The target is chorismate lyase from Nitrososphaerota: MVVEIGKIAQTLLDTPVGYVEETLSSIIRKPVYLNVVEQNSLHDTRYVRKVIIGHGQFPILRAIVKFDSENLPREVMTGLLQKKESIGNILRKNNITTERHVVALNFDSTRKTVTRDYHILCRDSLWFEVSEEIRLDFLSACQNS

The starting design is a 63-residue minibinder: EDEALMLMTPEQAEAFAAQLKDRFLSGRDLKAVGRVDSDGKFIEDLYYPSGRRAMKITVTVDN

A model of the two together, with the target as the first chain:
């Protein structure tokens, strides 16, 4: 099966914020895992969180998430500190509606990557700054395994 | 193994960048400026009426 890079990128662009796990799983027709590989206080109340979403040996997506604990409800921070769940799942569990504002898209056919930079806002308040890098070659490899 | 990752031609990359631009312009008060940078990347910059950049789209292909 030939995988069109443009089609995969379009599918990812159609995905609502907080549903990336489901979208990646649907593309490869296999389950994906989510690992919070790092979450550290960078400065005072500011955190950097690094996440991998993958299947088997393939780390399909790497995300860097920046947030400030002073800007988040306690229940959201509690979920983040457990280092087990996606931001989307934490927000859904707490019945919180947010908006995604995409500020940059980068498609690189040489590196075979799609990068998305976006902000997650609640009632115009900035809660998360997210940078996602998706390895299209790893998606293709997982579809064919 | 029949899997092949298709690389975009420059023409396909230009069309893809324009398609993404049109998608993000639809129904919004934004203005797009398309260009090719010194590295050959296809760029669409989307601006608010204020002149602030709302979004940048970049499509990179092999030369």
């Amino acid at each position: 099966m030939v995988v069109e890079i443009g089609k995969i990128a379009q599918t990812l662009l159609d995905t609502p914020v907080g549903y990336v796990e489901e979208t990646l799983s649907s593309i490869i027709r296999k389950p994906v895992y989510l690992n919070v590989v790092e979450q550290n206080s960078l400065h005072d109340t500011r955190y950097v969180r690094k996440v991998i979403i993958g299947h088997g040996q393939f780390p399909i997506l790497r995300a860097i998430v920046k947030f400030d604990s002073e800007n988040l409800p306690r229940e959201v921070m509690t979920g983040l500190l457990q280092k087990k769940e996606s931001i989307g799942n934490i927000l859904r569990k707490n019945n919180i509606t947010t908006e995604r504002h995409v500020v940059a898209l980068n498609f690189d056919s040489t590196r075979k990557t799609v990068t998305r930079d976006y902000h997650i806002l609640c009632r115009d308040s900035l809660w998360f700054e997210v940078s996602e890098e998706i390895r299209l070659d790893f998606l293709s490899a997982c579809q064919n395994s | 193994e029949d899997e092949a990752l298709m690389l975009m031609t420059p023409e396909q990359a230009e069309a893809f960048a324009a398609q993404l631009k049109d998608r993000f312009l639809s129904g919004r008060d934004l203005k797009a400026v398309g260009r090719v940078d010194s590295d050959g990347k296809f760029i669409e910059d989307l601006y608010y009426p204020s002149g602030r950049r709302a979004m940048k789209i970049t499509v990179t292909v092999d030369n």

The site spans a target strand and the helices beside it. The binder's third strand pairs with target Val103, Leu105 and Phe107 through backbone hydrogen bonds. From its second helix, Phe16 and Phe24 cover target Phe107 and Leu105, while Arg23 forms a salt bridge with target Asp14. Its first helix reaches the target's helices through Leu5. Every structure and every effect on binding here is computed, not measured.

## Leu7→Ile

Binder Leu7, in the loop after the first helix, rests against target Ser109. When Leu7→Ile is introduced, the predicted complex is essentially no different. Ile7 has no consistent partner on the target, which suggests that the Ser109 contact is worth little. The starting design remains the current lead.

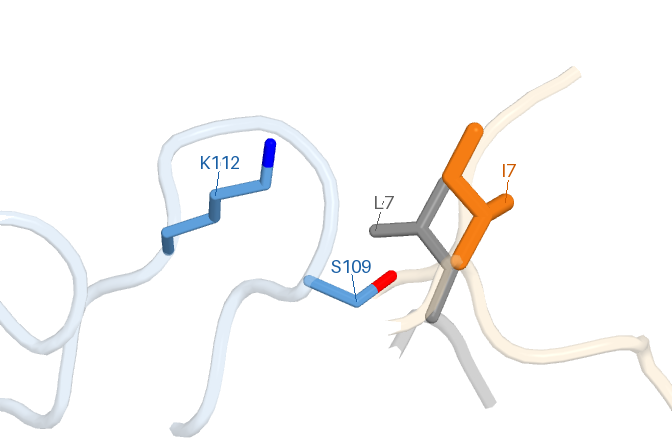
Leu7→Ile, with the old side chain in gray, the new one in orange, and target Ser109 and Lys112 in blue. In every panel, a dashed line is a polar contact in that particular model; only those that persist from model to model count as bonds in the text.

## Met55→Phe

Met55, on the binder's third strand, lies across target Val102, Val103 and Leu105. Honestly, the Met55→Phe mutant looks like a large step backward in predicted binding. The binder can no longer be placed reliably, so there are no new contacts to read. Perhaps a rigid ring cannot fit where flexible methionine does.

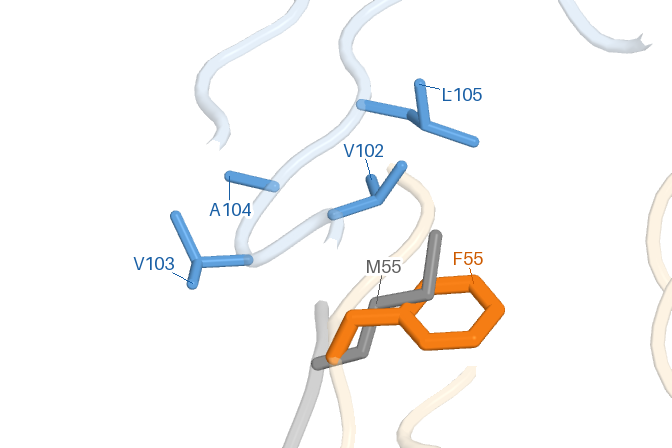
Met55→Phe beside target residues Val102 to Leu105.

## Leu5→Phe

Binder Leu5 touches target Ile5, Lys112, Leu136, Asp137 and Ser140. I'd call Leu5→Phe neutral for predicted binding. The ring settles against target Ile5, Ile8 and Leu136, while binder Met8 and Gln12 pick up target Val2. Either hydrophobic side chain seems to serve, and the current lead keeps leucine.

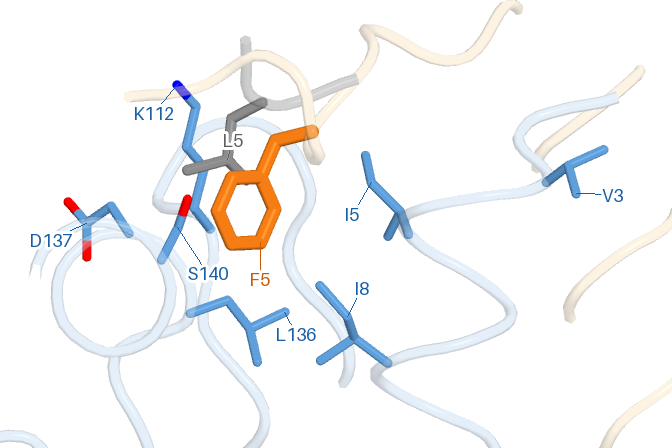
Leu5→Phe among target residues including Ile5, Ile8, Lys112 and Leu136.

## Asp2→Ile

Asp2, in the binder's first helix, makes no lasting contact with the target. With Asp2→Ile, the modelled complex is tighter, and this variant becomes the current lead.

Ile2 nestles among target Ile8, Leu136, Leu139 and Ser140, a mostly hydrophobic patch where burying a carboxylate would probably be costly. The binder also repositions. Its Leu5 exchanges target Lys112 and Asp137 for Ala9 and a backbone hydrogen bond to Ser109, its Met6 takes up target Lys112, and its Met8 leaves target Phe107.

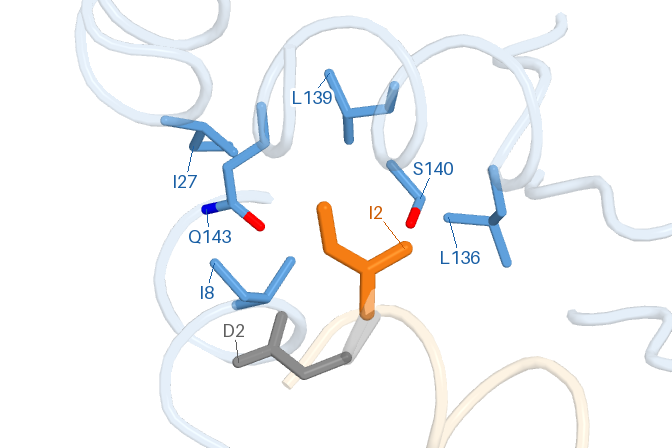
Asp2→Ile near target Ile8, Leu136, Leu139 and Ser140, with the old binder overlaid on the new pose.

## Leu5→Gln

Binder Leu5 now contacts target Ala9 and Leu136, alongside its backbone bond to Ser109. Leu5→Gln looks like a step backward in the prediction. Gln5 only grazes target Glu4 and Ile5. Despite new contacts elsewhere, binder Ile2 loses target Leu136, and binder Glu3 loses its hydrogen bonds to target Ser140 and Asn144. Since phenylalanine is tolerated in the starting design, hydrophobicity probably matters more here than exact shape.

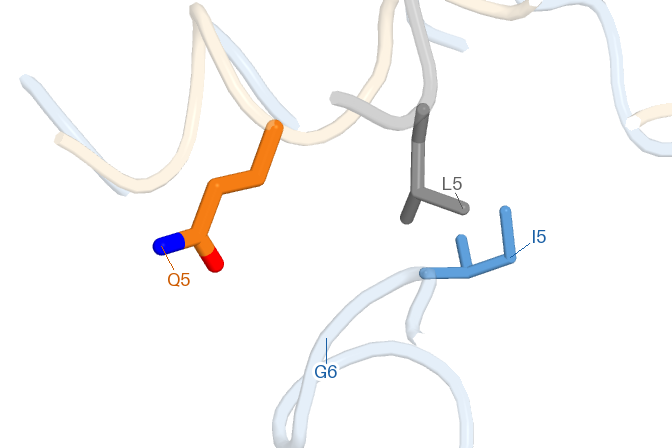
Leu5→Gln near target Ile5 and Gly6, with the old binder overlaid on the new pose.

## Gln19→Asn

Gln19, in the binder's second helix, leans on target Val3 and Ile5. I'd call Gln19→Asn a loser for predicted binding. Asn19 just brushes target Gln10, and the binder moves: its Phe16 gains target Gln10 and Leu13, but its Ile2 loses target Leu136 and the Glu3 hydrogen bonds break. The amide is retained, so the likely problem is shorter reach.

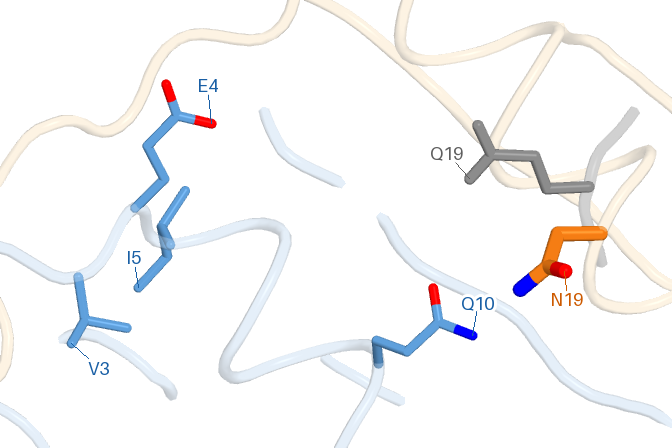
Gln19→Asn with target Val3, Glu4, Ile5 and Gln10.

## Glu3→Phe

This edit replaces the first-helix residue that hydrogen-bonds to target Ser140 and Asn144. When Glu3→Phe is introduced, the complex is predicted to be weaker. Phe3 makes only a glancing contact with target Met1, and binder Leu5 lets go of target Ala9 and Ser109. A phenyl ring cannot replace a carboxylate's hydrogen bonds, which may help hold this helix in place.

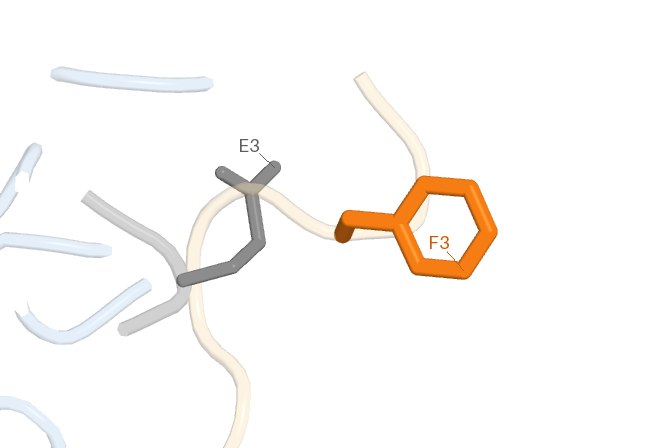
Glu3→Phe, with the old binder overlaid on the new pose and no target residue near enough to draw.

## Ile57→Phe

Ile57, on the binder's third strand, only skims target Leu105. Honestly, the Ile57→Phe mutant looks like a major setback in the prediction. No trustworthy bound arrangement emerges, and so light an original contact does not explain the loss. The larger ring may disturb the binder's own packing around the pairing strand.

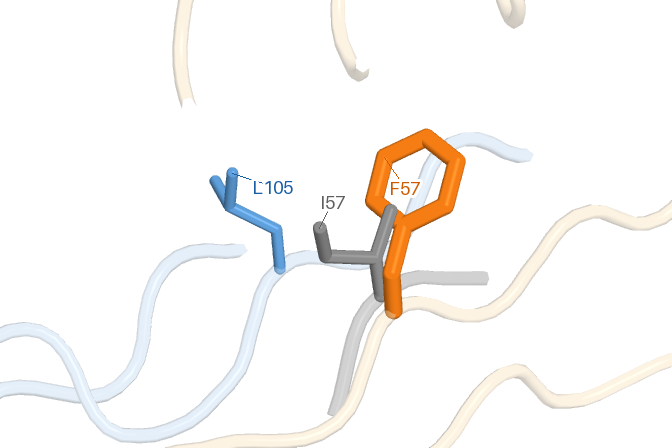
Ile57→Phe beside target Leu105.

## Phe16→Leu

From the binder's second helix, Phe16 touches target Ile5, Ala9 and Phe107. I'd call Leu at this position neutral for computed binding. Leu16 keeps only Phe107, and binder Gln19 loses target Val3. A smaller hydrophobic side chain that still covers Phe107 appears sufficient, though the current lead keeps Phe16.

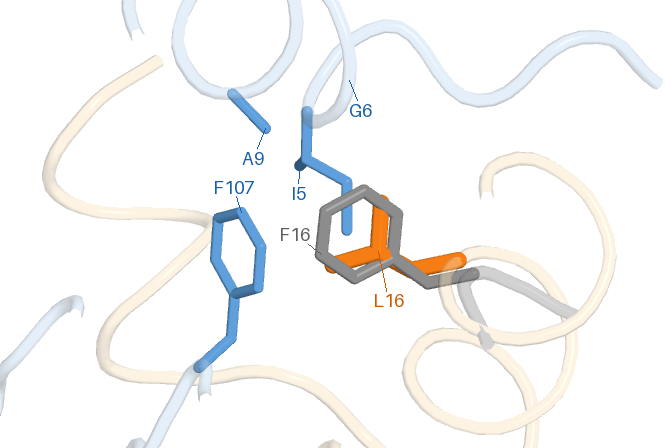
Phe16→Leu with target Ile5, Gly6, Ala9 and Phe107.

## Ile2→Gly

Binder Ile2 occupies the patch formed by target Ile8, Leu136, Leu139 and Ser140. With Ile2→Gly, the modelled complex is weaker. Gly2 has no stable hold on the target, and the binder slides, losing the Glu3 hydrogen bonds and Leu5's contact with target Ala9. Both glycine and aspartate trail isoleucine, which points to a need for hydrophobic bulk.

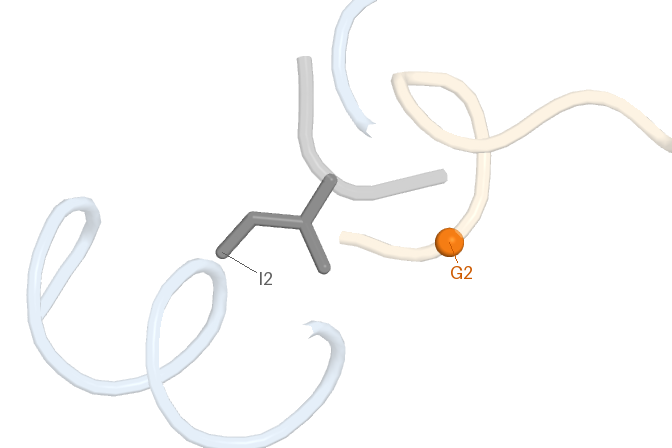
Ile2→Gly, with the old binder overlaid on the new pose and no target residue within drawing range.

## Met6→Gln

Met6, in the binder's first helix, lies against target Lys112, Leu136 and Asp137. The Met6→Gln mutant looks like a step backward for predicted binding. Gln6 merely grazes target Val2 and Ile5, binder Ile2 loses target Leu136, and the Glu3 hydrogen bonds disappear. Glutamine is close to methionine in length, so its polarity is the likely cause.

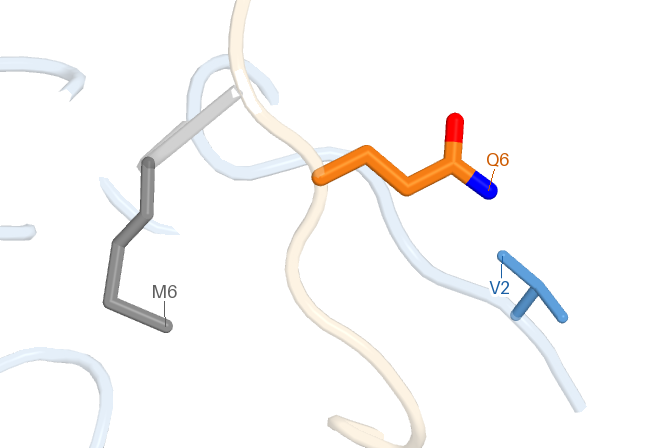
Met6→Gln near target Val2, with the old binder overlaid on the new pose.

## Lys56→Arg

Lys56, on the binder's third strand, pairs its backbone with that of target Val103 and Leu105. I'd call Lys56→Arg a winner for predicted binding, and it joins Ile2 in the current lead. Arg56 keeps the positive charge and the same backbone bonds, so the contacts do not explain the gain.

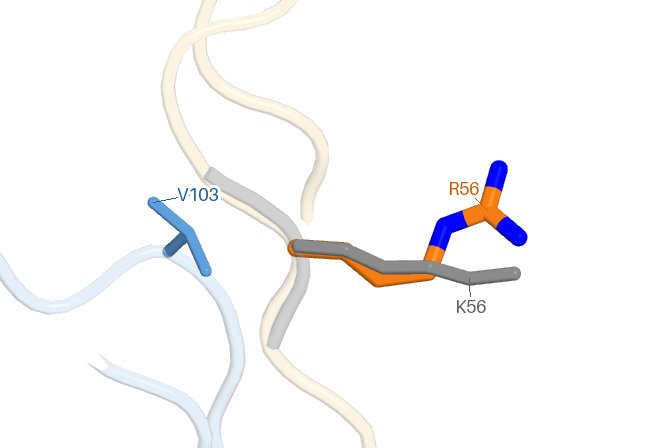
Lys56→Arg beside target Val103.

## Met6→Arg

Binder Met6 still sits against target Lys112, Leu136 and Asp137. When Met6→Arg is introduced, the predicted complex is much weaker. Arg6 forms no salt bridge with Asp137 and only brushes target Ile5. The binder changes position, and its Ile2 loses target Ile8, Leu136 and Leu139. A charged group probably sits poorly against Leu136, and Lys112 may repel it too.

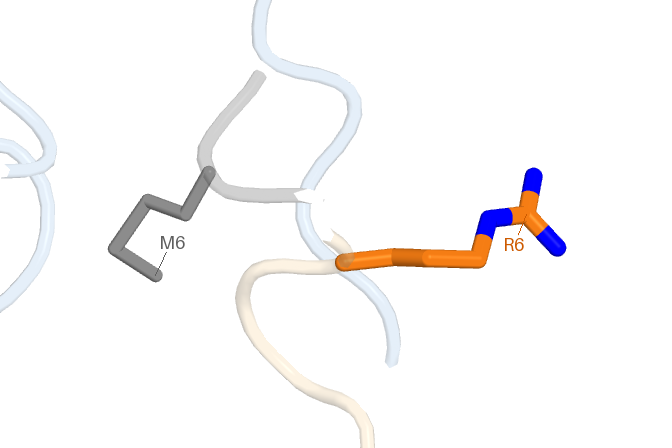
Met6→Arg, with the old binder overlaid on the new pose and no target residue near enough to draw.

## Thr60→Ile

Thr60, on the binder's third strand, makes backbone hydrogen bonds with target Phe107 and Ser109 and touches Asp108. Honestly, Thr60→Ile looks like a wash in the prediction. Ile60 keeps these partners, probably because both β-branched residues suit a strand and the pairing needs no side-chain hydroxyl. The current lead keeps threonine.

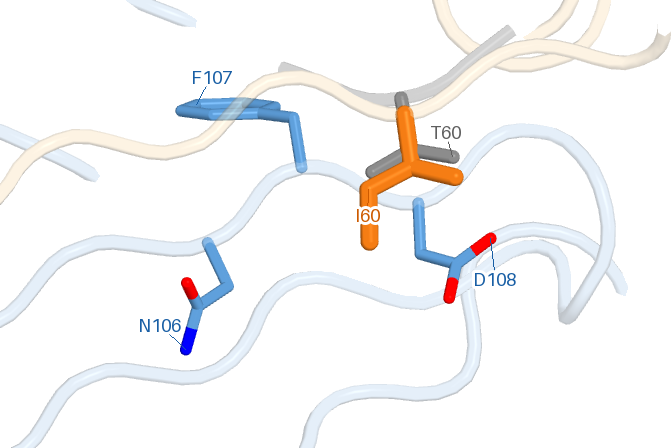
Thr60→Ile with target Asn106, Phe107 and Asp108.

## Met6→Tyr

This edit puts an aromatic ring where binder Met6 meets target Lys112, Leu136 and Asp137. I'd call Met6→Tyr a heavy loser for predicted binding. Tyr6 scarcely reaches target Ile5, the Glu3 hydrogen bonds are lost, and binder Phe16 leaves target Ala9. The rigid, polar-tipped ring probably cannot follow the surface as methionine's slender chain does.

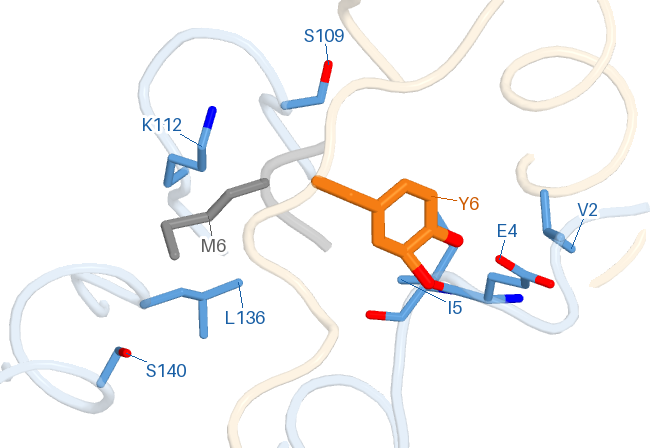
Met6→Tyr among target residues including Ile5, Lys112, Leu136 and Ser140.

## Val61→Pro

Val61, in the loop after the binder's third strand, lightly touches target Ser109 and Thr110. With Val61→Pro, the computed complex is tighter, and the edit is carried into the current lead. Pro61 and binder Asn63 both gain backbone hydrogen bonds to target Thr110, while binder Met8 rests on target Ser109 and makes a backbone bond to it. Proline restricts backbone rotation, so it may hold the tail in a shape that suits this target loop.

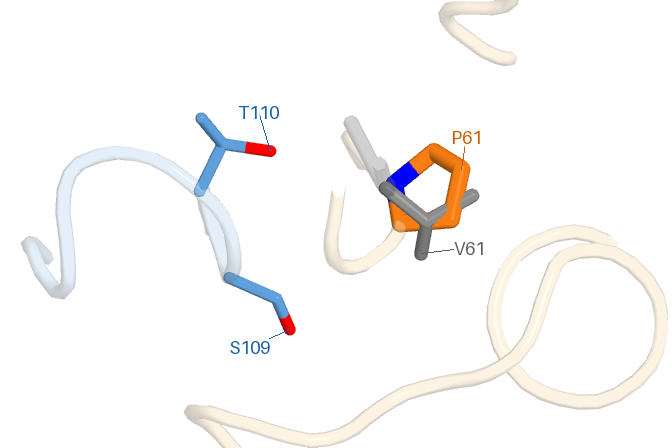
Val61→Pro beside target Ser109 and Thr110.

## Asp62→Ala

Asp62, in the binder's tail, now only skims target Ser109 and Thr110. The Asp62→Ala mutant looks like a wash for predicted binding. Ala62 is just as lightly engaged, although binder Asn63 adds some packing against target Thr110. The carboxylate seems to contribute little, and the edit is not kept.

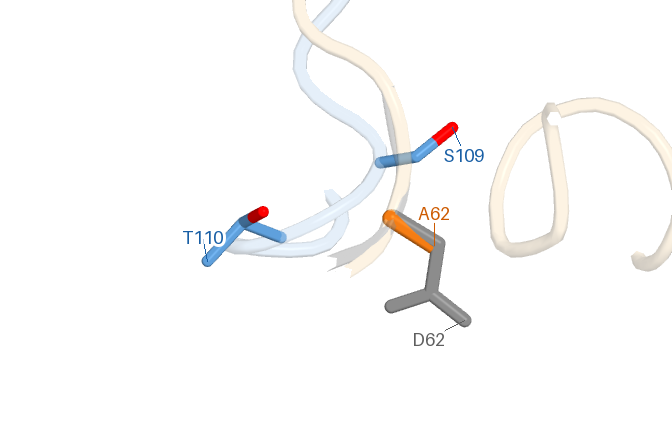
Asp62→Ala beside target Ser109 and Thr110.

## Met6→Asp

Here a short, acidic side chain replaces the binder methionine that contacts target Lys112, Leu136 and Asp137. I'd call Met6→Asp a loser by a wide margin for predicted binding. Asp6 makes a backbone hydrogen bond to target Ser109 but gives up methionine's contacts, and binder Glu3 and Asn63 lose their hydrogen bonds to the target. As with the other replacements here, lost nonpolar packing is the likely cause, perhaps worsened by repulsion from Asp137.

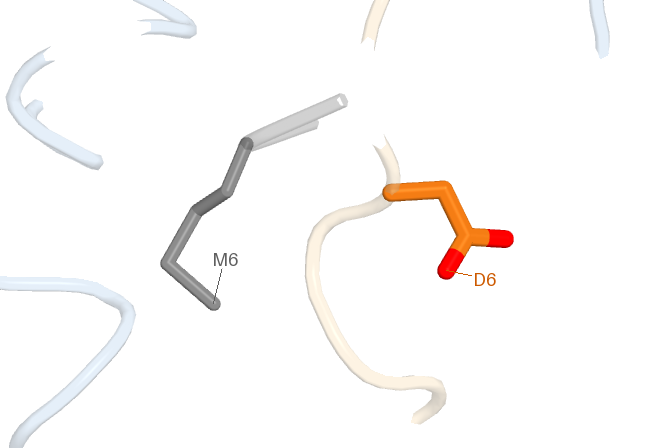
Met6→Asp, with the old binder overlaid on the new pose and no target residue within drawing range.

## What the target wants

The best design overall carries Asp2→Ile, Lys56→Arg and Val61→Pro: EIEALMLMTPEQAEAFAAQLKDRFLSGRDLKAVGRVDSDGKFIEDLYYPSGRRAMRITVTPDN

It is predicted to bind far better than the starting design, and its interface is modelled with confidence.

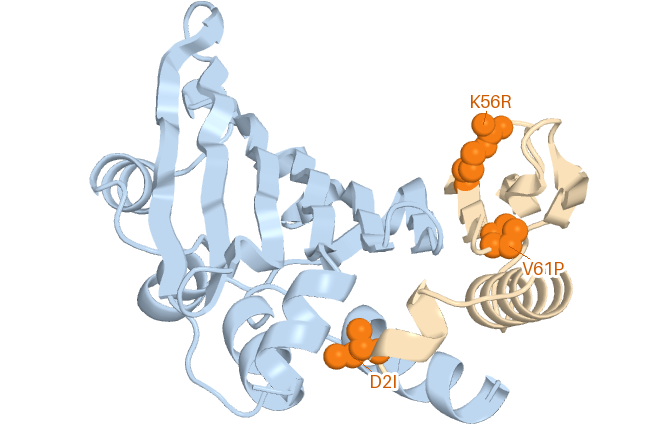
The whole final complex, with the target in pale blue, the binder in pale orange, and binder Ile2, Arg56 and Pro61 as orange spheres.

The predictions favor a binder whose strand pairs with the target backbone from Val103 to Ser109, through binder positions 56, 58 and 60. Arginine is preferred to lysine at 56, threonine or isoleucine serves at 60, and proline is preferred to valine at 61, beside target Thr110. Binder Met55 and Ile57 are best kept, since phenylalanine at either is strongly disfavored.

On the binder's first helix, the predictions favor hydrophobic side chains at 2 and 5 around target Leu136, and glutamate at 3 for target Ser140 and Asn144. Position 6 calls for flexible, nonpolar methionine: glutamine is expected to weaken binding, and arginine, aspartate or tyrosine to weaken it greatly. Aspartate or glycine at 2, phenylalanine at 3 and glutamine at 5 are also best avoided. These residues seem to work together, since changing one often loosens its neighbors.

The binder's second helix covers target Phe107, Leu105 and Leu13 with hydrophobic Phe16, Leu20 and Phe24, and pairs Arg23 with target Asp14, although of these only position 16 is varied. Nearby, glutamine at 19 is favored over the shorter asparagine. The predictions leave room for leucine at binder position 16, and for isoleucine at 7 or alanine at 62 in the loops.